Target, the carrier domain of nonribosomal peptide synthetase atnA from Emericella nidulans: DPADKLALALSEPISRLLAGDDEAYLETLKGRNIVLSQSGLNSITVVSMRAMIRDKFNADVSIDRLMESTVTIQDVARMIEHGN

Starting binder, a nanobody (VHH): EVQLQASGGGLVQAGGSLRLSCAASRSLSSLFVTGWYRQAPGKQRELVASILSSGLTFYPDSVKGRFAISRDNAENTVYLQMNSLKPEDTAVYYCNTLTFSGRDFWGQGTQVTVSS

Modelled complex:
Amino acid sequence: DPADKLALALSEPISRLLAGDDEAYLETLKGRNIVLSQSGLNSITVVSMRAMIRDKFNADVSIDRLMESTVTIQDVARMIEHGN
Amino acid sequence: EVQLQASGGGLVQAGGSLRLSCAASRSLSSLFVTGWYRQAPGKQRELVASILSSGLTFYPDSVKGRFAISRDNAENTVYLQMNSLKPEDTAVYYCNTLTFSGRDFWGQGTQVTVSS
């Protein structure tokens, strides 16, 4: 399943985006299907996440959808696949 | 640190083909996503094709069906096959990779010119 493969690949880059330079926090996030809004996604980092998605995958995912309280990395992968 | 060596550009007639190459200084499996971007004079740089370490590919509608990105893990090289070229494909083409640690690395540009 392309979306499942994409979700696995996104785990580390998304975790890095959420954790910034905080290496200890990064390690708590890596390898998990985290809920973005509950794991540090905020008004600053969501802009960075949307920009990466647009730039690397030619997909335009709204900030409102990324900020929804239940959205996981797997959901982001599905959004990317749908919009492509 | 990742070094990317881009090559393969040139002058070609409309309807023709070119293949660009992007040789990476380390294993492609260690790179999250590698892609080709282009920038025409007076325009913003845009994604042309990208490929994940898993082999999944992404294309904008403007090149879909005409361009194909692929990779050769043994040679640590990513290719862009460009077919049915049009004058509007004229641009400087750049290879880029984003590592799993969130760092972008860019190759030198290679000029593609499509004459009508």

The site is mostly helical. Target L6, A9, L10, P13 and F57 form a hydrophobic patch, bordered by D55, K56 and N58. The binder covers the patch with its CDR loops and surrounds target K56 with polar groups, including a salt bridge from D104.

All structures and outcomes here are computed, and none has been tested experimentally. Numbering is sequential along each chain, with no antibody scheme, and residues belong to the binder unless marked as the target's. Each variant is built on and compared with the best design so far, the incumbent.

## Variant 1

In Y59R+F100Y+S101D, CDR2 loses a tyrosine that grazes target N58. In CDR3, F100 packs on target E12 and P13, and S101 lies at the edge of target R16. With these mutations included, the binder is predicted to outbind the starting design, and this variant becomes the incumbent.

The contacts scarcely change and do not explain the gain. Y100 preserves the aromatic packing and D101 may complement the charge of target R16, but no single mutation can be credited.

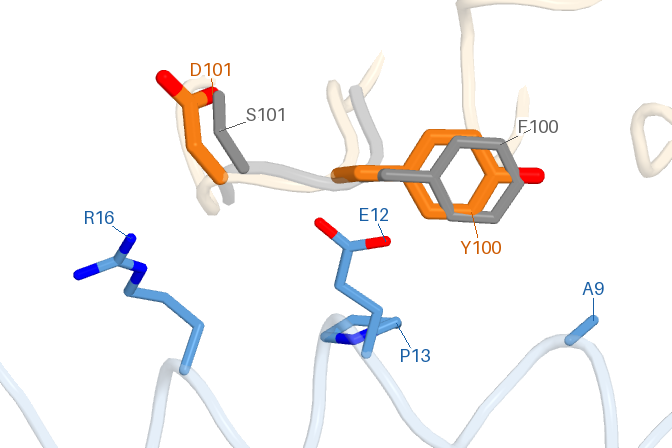
F100Y and S101D near target E12, P13 and R16, with old side chains gray, new ones orange and target residues blue. In every panel, a dashed line is a polar contact in that particular model; the text goes by what most predictions agree on, which may be fewer bonds.

## Variant 2

F58H+Y100R replaces two aromatics: F58 in CDR2, against target L6, F57 and I80, and Y100, against target E12 and P13. Next to the incumbent, this variant is predicted to bind far worse.

H58 keeps target F57 and hydrogen-bonds to target E81, but loses the other two partners. R100 only brushes the helix, despite the nearby glutamate. The added polarity apparently cannot make up for the lost packing.

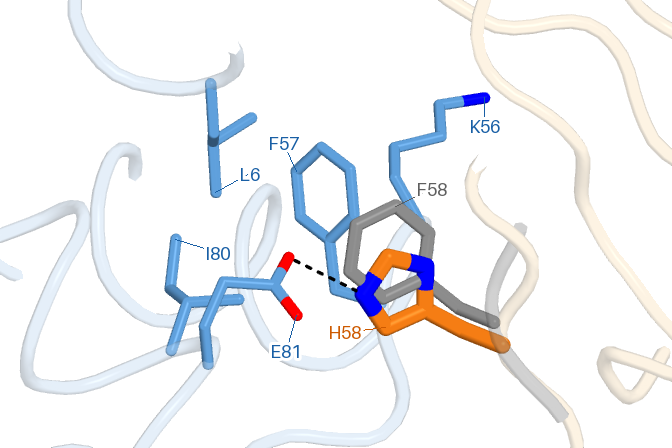
F58H with target L6, F57, I80 and E81.

## Variant 3

F32S+V33I alters CDR1, where F32 rests on target A9, L10, P13 and F57, and V33 on target K56. The predicted effect on binding is strongly detrimental.

No reliable pose emerges. Serine would leave the middle of the hydrophobic patch uncovered, which seems the likelier cause, although the bulkier I33 may contribute.

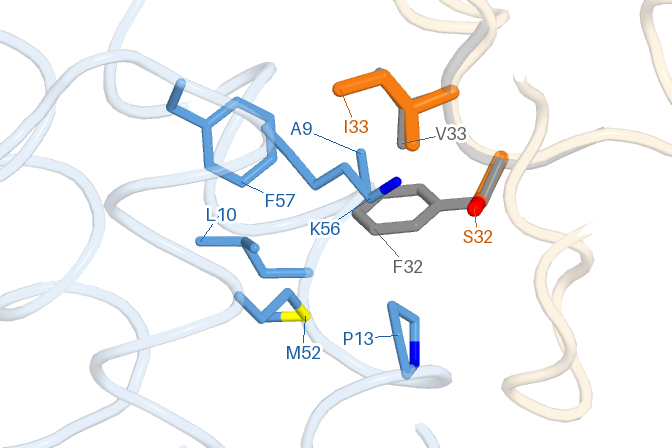
F32S and V33I overlaid on the incumbent's pose, with target A9, L10, P13, K56 and F57.

## Variant 4

T34I+L98Q changes a CDR1 threonine with no persistent target contact and a CDR3 leucine that lies against target M52 and K56. With this pair in place, the binder is expected to outbind the incumbent, and both mutations are carried forward.

Q98 retains only target K56, I34 stays off the interface, and S54 now meets target K5. Glutamine may suit the lysine's polar surroundings, or isoleucine may steady the nanobody's fold; their contributions cannot be separated.

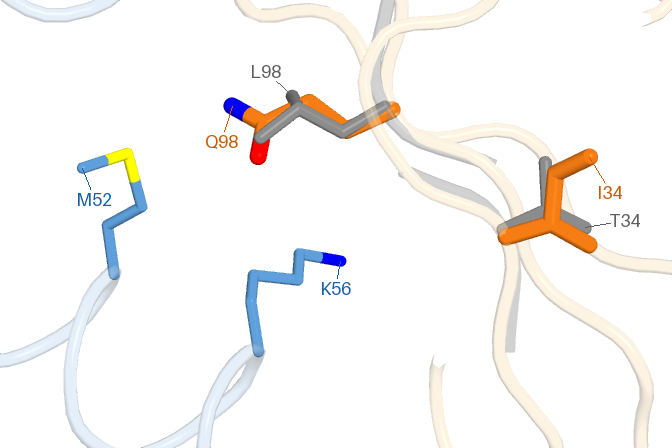
L98Q and T34I with target M52 and K56.

## Variant 5

L52F+D101G enlarges the CDR2 leucine that packs on target F57 and removes the side chain beside target R16. Relative to the incumbent, modelled binding is much poorer.

The binder's placement becomes uncertain. A ring may not fit where the leucine sits, while glycine may loosen CDR3.

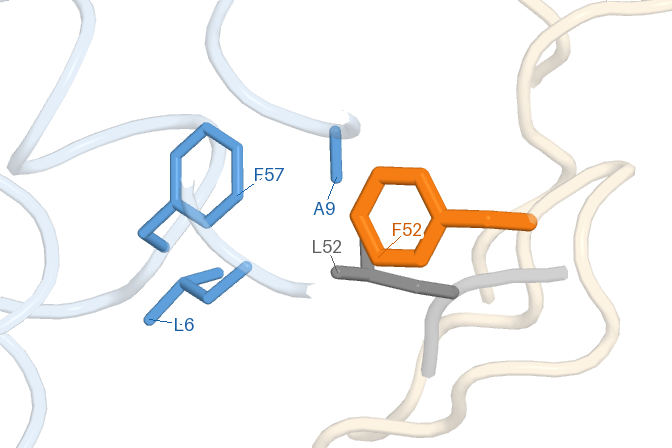
L52F with target L6, A9 and F57.

## Variant 6

S50F replaces a CDR2 serine that hydrogen-bonds to the backbone of target K56. Its computed effect on binding is highly unfavorable.

The complex has no well-defined pose. Phenylalanine cannot make that hydrogen bond and is probably too large for a position so close to the target's main chain.

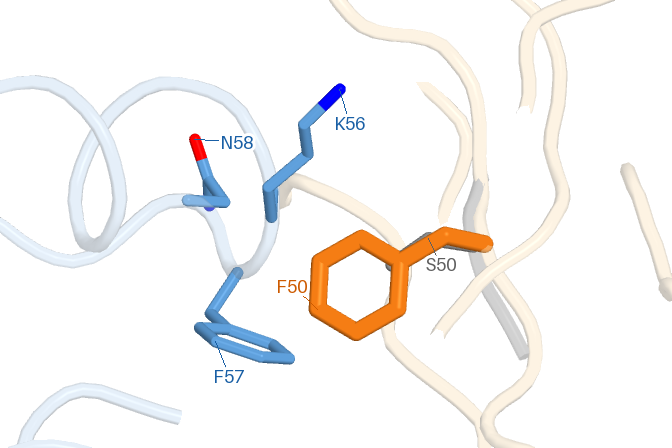
S50F overlaid on the incumbent's pose, with target K56, F57 and N58.

## Variant 7

Y100S removes the ring lying on target E12 and P13. With serine here, the binder is predicted to fall far short of the incumbent.

No dependable binding mode is found. Aromatic rings stack well on proline, and this lone mutation suggests that a hydroxyl without the ring is insufficient.

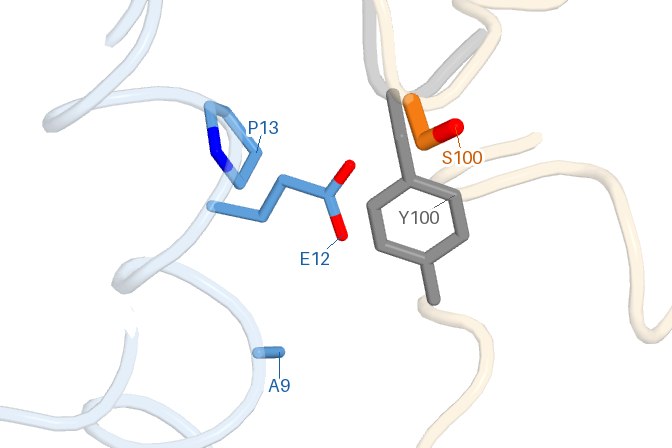
Y100S overlaid on the incumbent's pose, with target A9, E12 and P13.

## Variant 8

Y100D puts a short acidic side chain in place of the same tyrosine on target E12 and P13. Beside the incumbent, this variant is expected to bind much more weakly.

The pose is again unresolved. Aspartate could repel target E12, but the result with neutral serine suggests that losing the ring is enough.

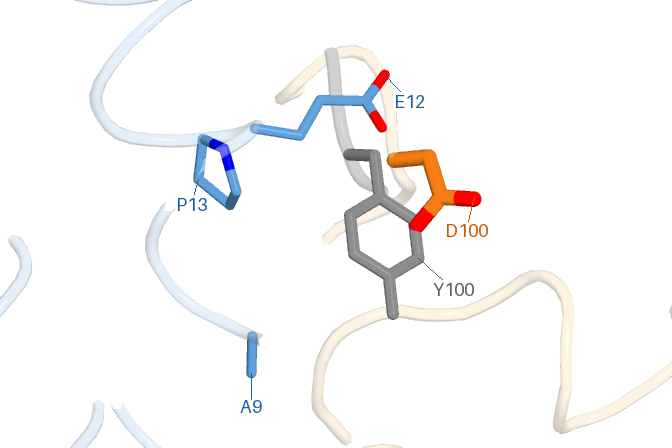
Y100D overlaid on the incumbent's pose, with target A9, E12 and P13.

## Variant 9

L52H+L56S exchanges two CDR2 leucines, L52 on target F57 and L56 on target P2, K5 and L6. The effect on predicted binding is severely detrimental.

The binder cannot be placed with confidence. Both replacements are polar, so either could weaken the cover over this largely nonpolar surface.

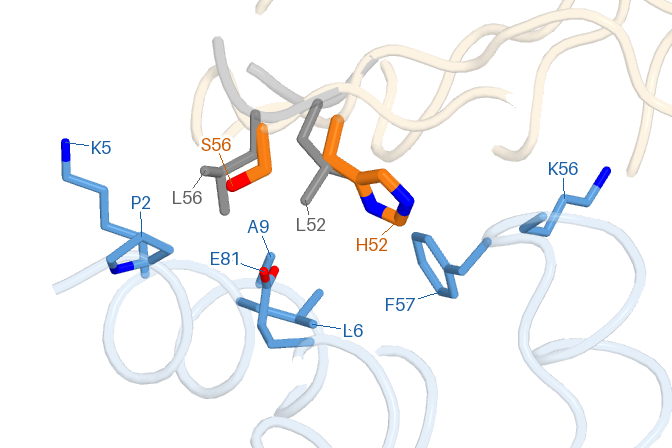
L52H and L56S overlaid on the incumbent's pose, with target P2, K5, L6 and F57.

## Variant 10

G102L adds a side chain at a CDR3 position that has no lasting target contact. With this leucine included, the binder is predicted to outbind the incumbent, which it replaces.

L102 packs on target P13, R16 and L17. It probably helps by extending the hydrophobic interface along the helix next to Y100, and here the gain belongs to a single mutation.

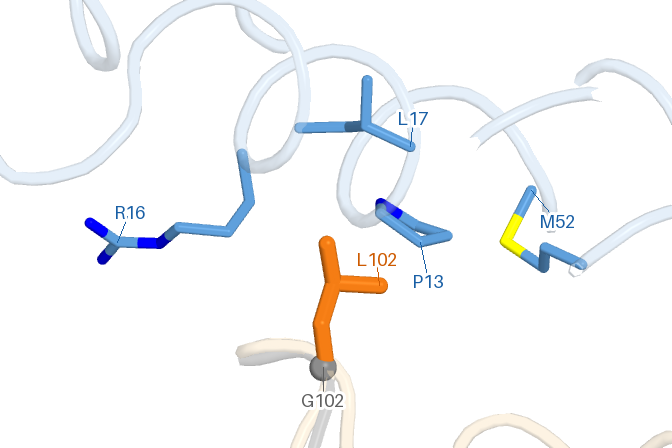
G102L with target P13, R16 and L17.

## Variant 11

L102P substitutes proline for the leucine on target P13, R16 and L17. Compared with the incumbent, the variant has far poorer computed binding.

P102 makes no steady contact with the target. Proline is nonpolar but likely lacks the reach of leucine, and its rigid backbone may also reshape the loop.

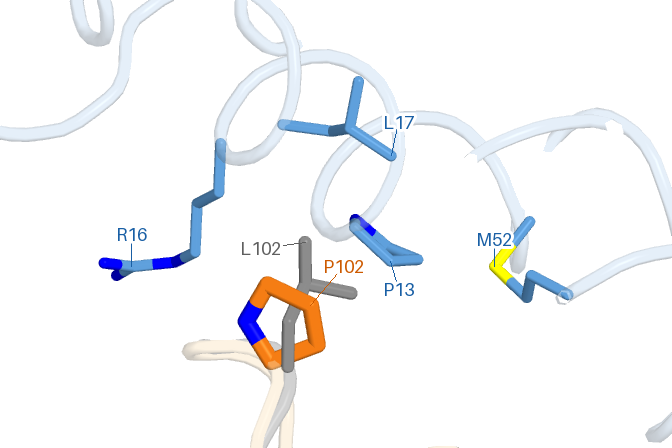
L102P with target P13, R16 and L17.

## Variant 12

L56Y introduces an aromatic where leucine touches target P2, K5 and L6. Its modelled effect on binding is markedly unfavorable.

Y56 keeps target L6, gives up target P2 and K5, and gains target F57 and a hydrogen bond to target E81. Its neighbors shift too: F32 trades target F57 for M52, S54 loses target K5, and F58 loses target L6. Y37 and L47 gain contacts with target K56, yet the larger side chain seems to disturb more useful packing than it adds.

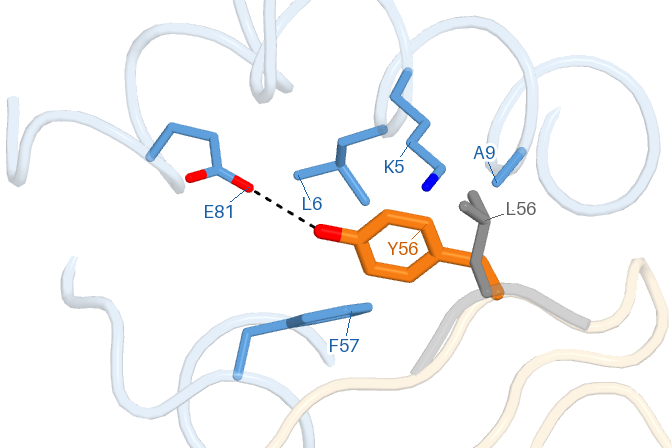
L56Y with target K5, L6, F57 and E81, the incumbent overlaid on the variant's pose.

## Variant 13

Y100T+L102W shrinks the residue on target E12 and P13 and enlarges the one on target P13, R16 and L17. Carrying both, the binder is expected to underperform the incumbent by a wide margin.

No convincing pose results. Losing the ring at 100 could alone account for this, so tolerance for tryptophan at 102 remains unknown.

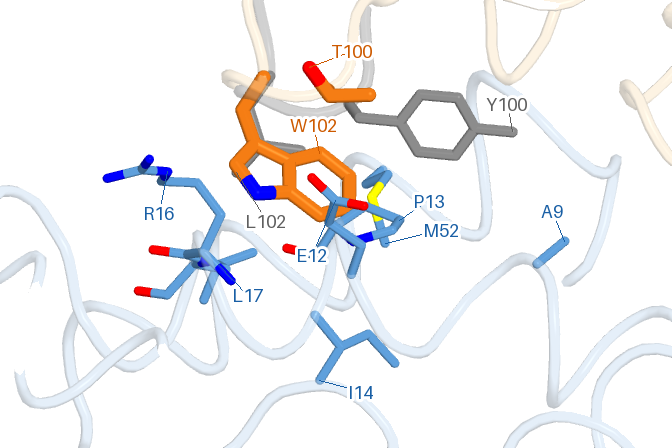
Y100T and L102W overlaid on the incumbent's pose, with target E12, P13, R16 and L17.

## Variant 14

L52R+F58M+N96D changes L52 on target F57, F58 on target L6 and F57, and N96, which hydrogen-bonds to target K56 from CDR3. Next to the incumbent, this variant is predicted to bind far less well.

The binder docks differently. R52 forms a salt bridge with target D4, packs on target L8, and hydrogen-bonds to target Q74 and the backbone of target G31. M58 also meets target L8, and D96 pairs with target R32. The mutations probably spoil the original fit, leaving a poorer alternative despite its salt bridges.

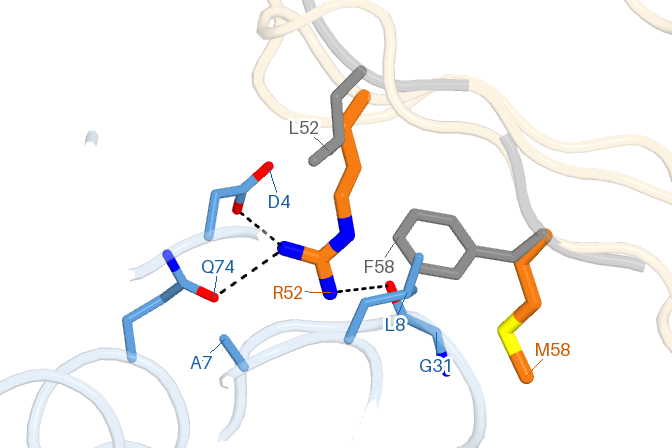
L52R and F58M with target D4, L8, G31 and Q74, the incumbent overlaid on the variant's pose.

## Variant 15

F32I+L52P replaces two residues that share target F57, with F32 also covering target A9, L10 and P13. The predicted effect on binding is very harmful.

The binder's position is poorly defined. Isoleucine may cover too little of the patch, and proline may distort CDR2. Keeping both positions nonpolar appears not to be enough.

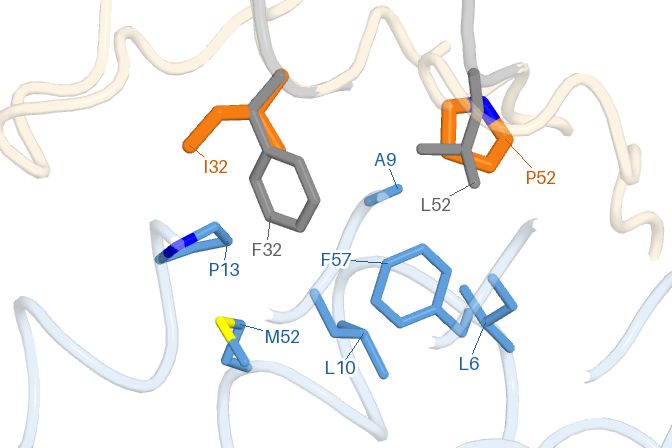
F32I and L52P overlaid on the incumbent's pose, with target A9, L10, P13 and F57.

## Variant 16

L52I+L56Y+R59L alters three CDR2 residues: L52 on target F57, L56 on target P2, K5 and L6, and R59, whose backbone now hydrogen-bonds to target N58. With these included, the binder is predicted to trail the incumbent badly.

The pose shifts. I52 still meets target F57, and Y56 again reaches target L6, F57 and E81. L59 has no stable contact, F58 loses target L6, and L102 loses target R16. L56Y is already costly alone, so the other two mutations cannot be judged.

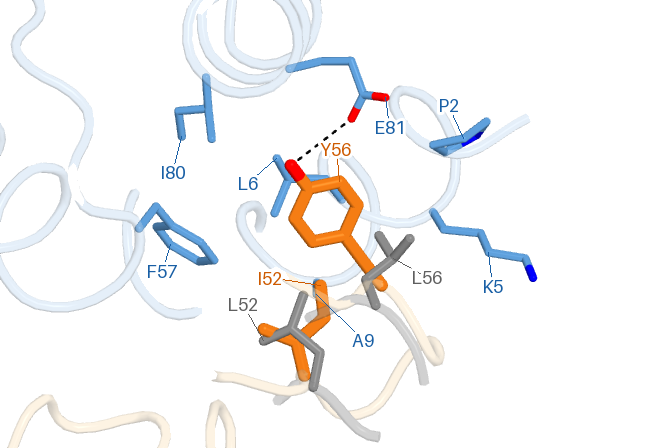
L52I and L56Y with target P2, K5, L6, F57 and E81.

## Variant 17

L52F+D101K+D104G enlarges the leucine on target F57, reverses the charge near target R16, and removes the CDR3 salt bridge to target K56. Against the incumbent, expected binding is far weaker.

No trustworthy pose is obtained. Crowding at 52, repulsion from target R16 and the missing salt bridge are all plausible causes, and none is isolated.

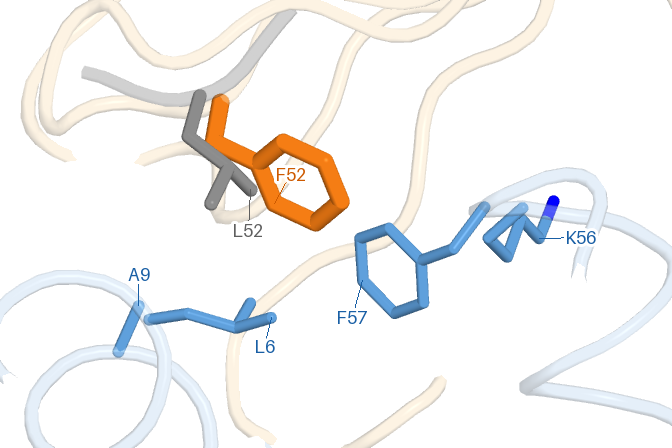
L52F overlaid on the incumbent's pose, with target L6, A9, K56 and F57.

## Final design and target preferences

The best design is variant 10, which carries T34I+Y59R+L98Q+F100Y+S101D+G102L. It has a confidently modelled interface and is predicted to bind far better than the starting design.

Final sequence: EVQLQASGGGLVQAGGSLRLSCAASRSLSSLFVIGWYRQAPGKQRELVASILSSGLTFRPDSVKGRFAISRDNAENTVYLQMNSLKPEDTAVYYCNTQTYDLRDFWGQGTQVTVSS

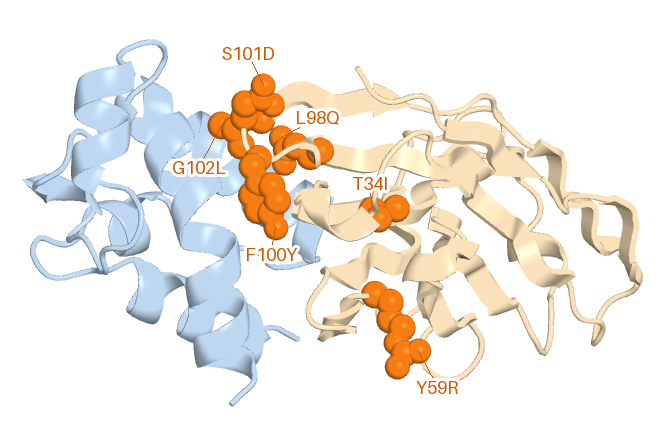
The final complex, with the target pale blue, the binder pale orange and side chains that differ from the start as orange spheres.

The predictions favor closely fitted nonpolar cover over the target's hydrophobic patch. F32 sits centrally, L52 and F58 lie on target F57, and L56 meets target P2, K5 and L6. In CDR3, the preference is for an aromatic at 100, on target E12 and P13, and leucine at 102, on target P13, R16 and L17. Single mutations support the choices at 56, 100 and 102, while the evidence at 32, 52 and 58 comes only from combinations.

Around target K56, the favored design is mainly polar. A small S50 bonds to the lysine's backbone, N96 supplies a hydrogen bond, D104 supplies the opposite charge, and V33 and Q98 pack alongside. Framework Y37 bonds to the backbone of target D55, and L47 and R59 meet target N58. Of these positions, only 50 is tested alone.

The predictions argue against bulky aromatics at 50 or 56, loss of the ring at 100, and proline at 102. They also disfavor trading established packing for a hydrogen bond to target E81 or for salt bridges in another pose.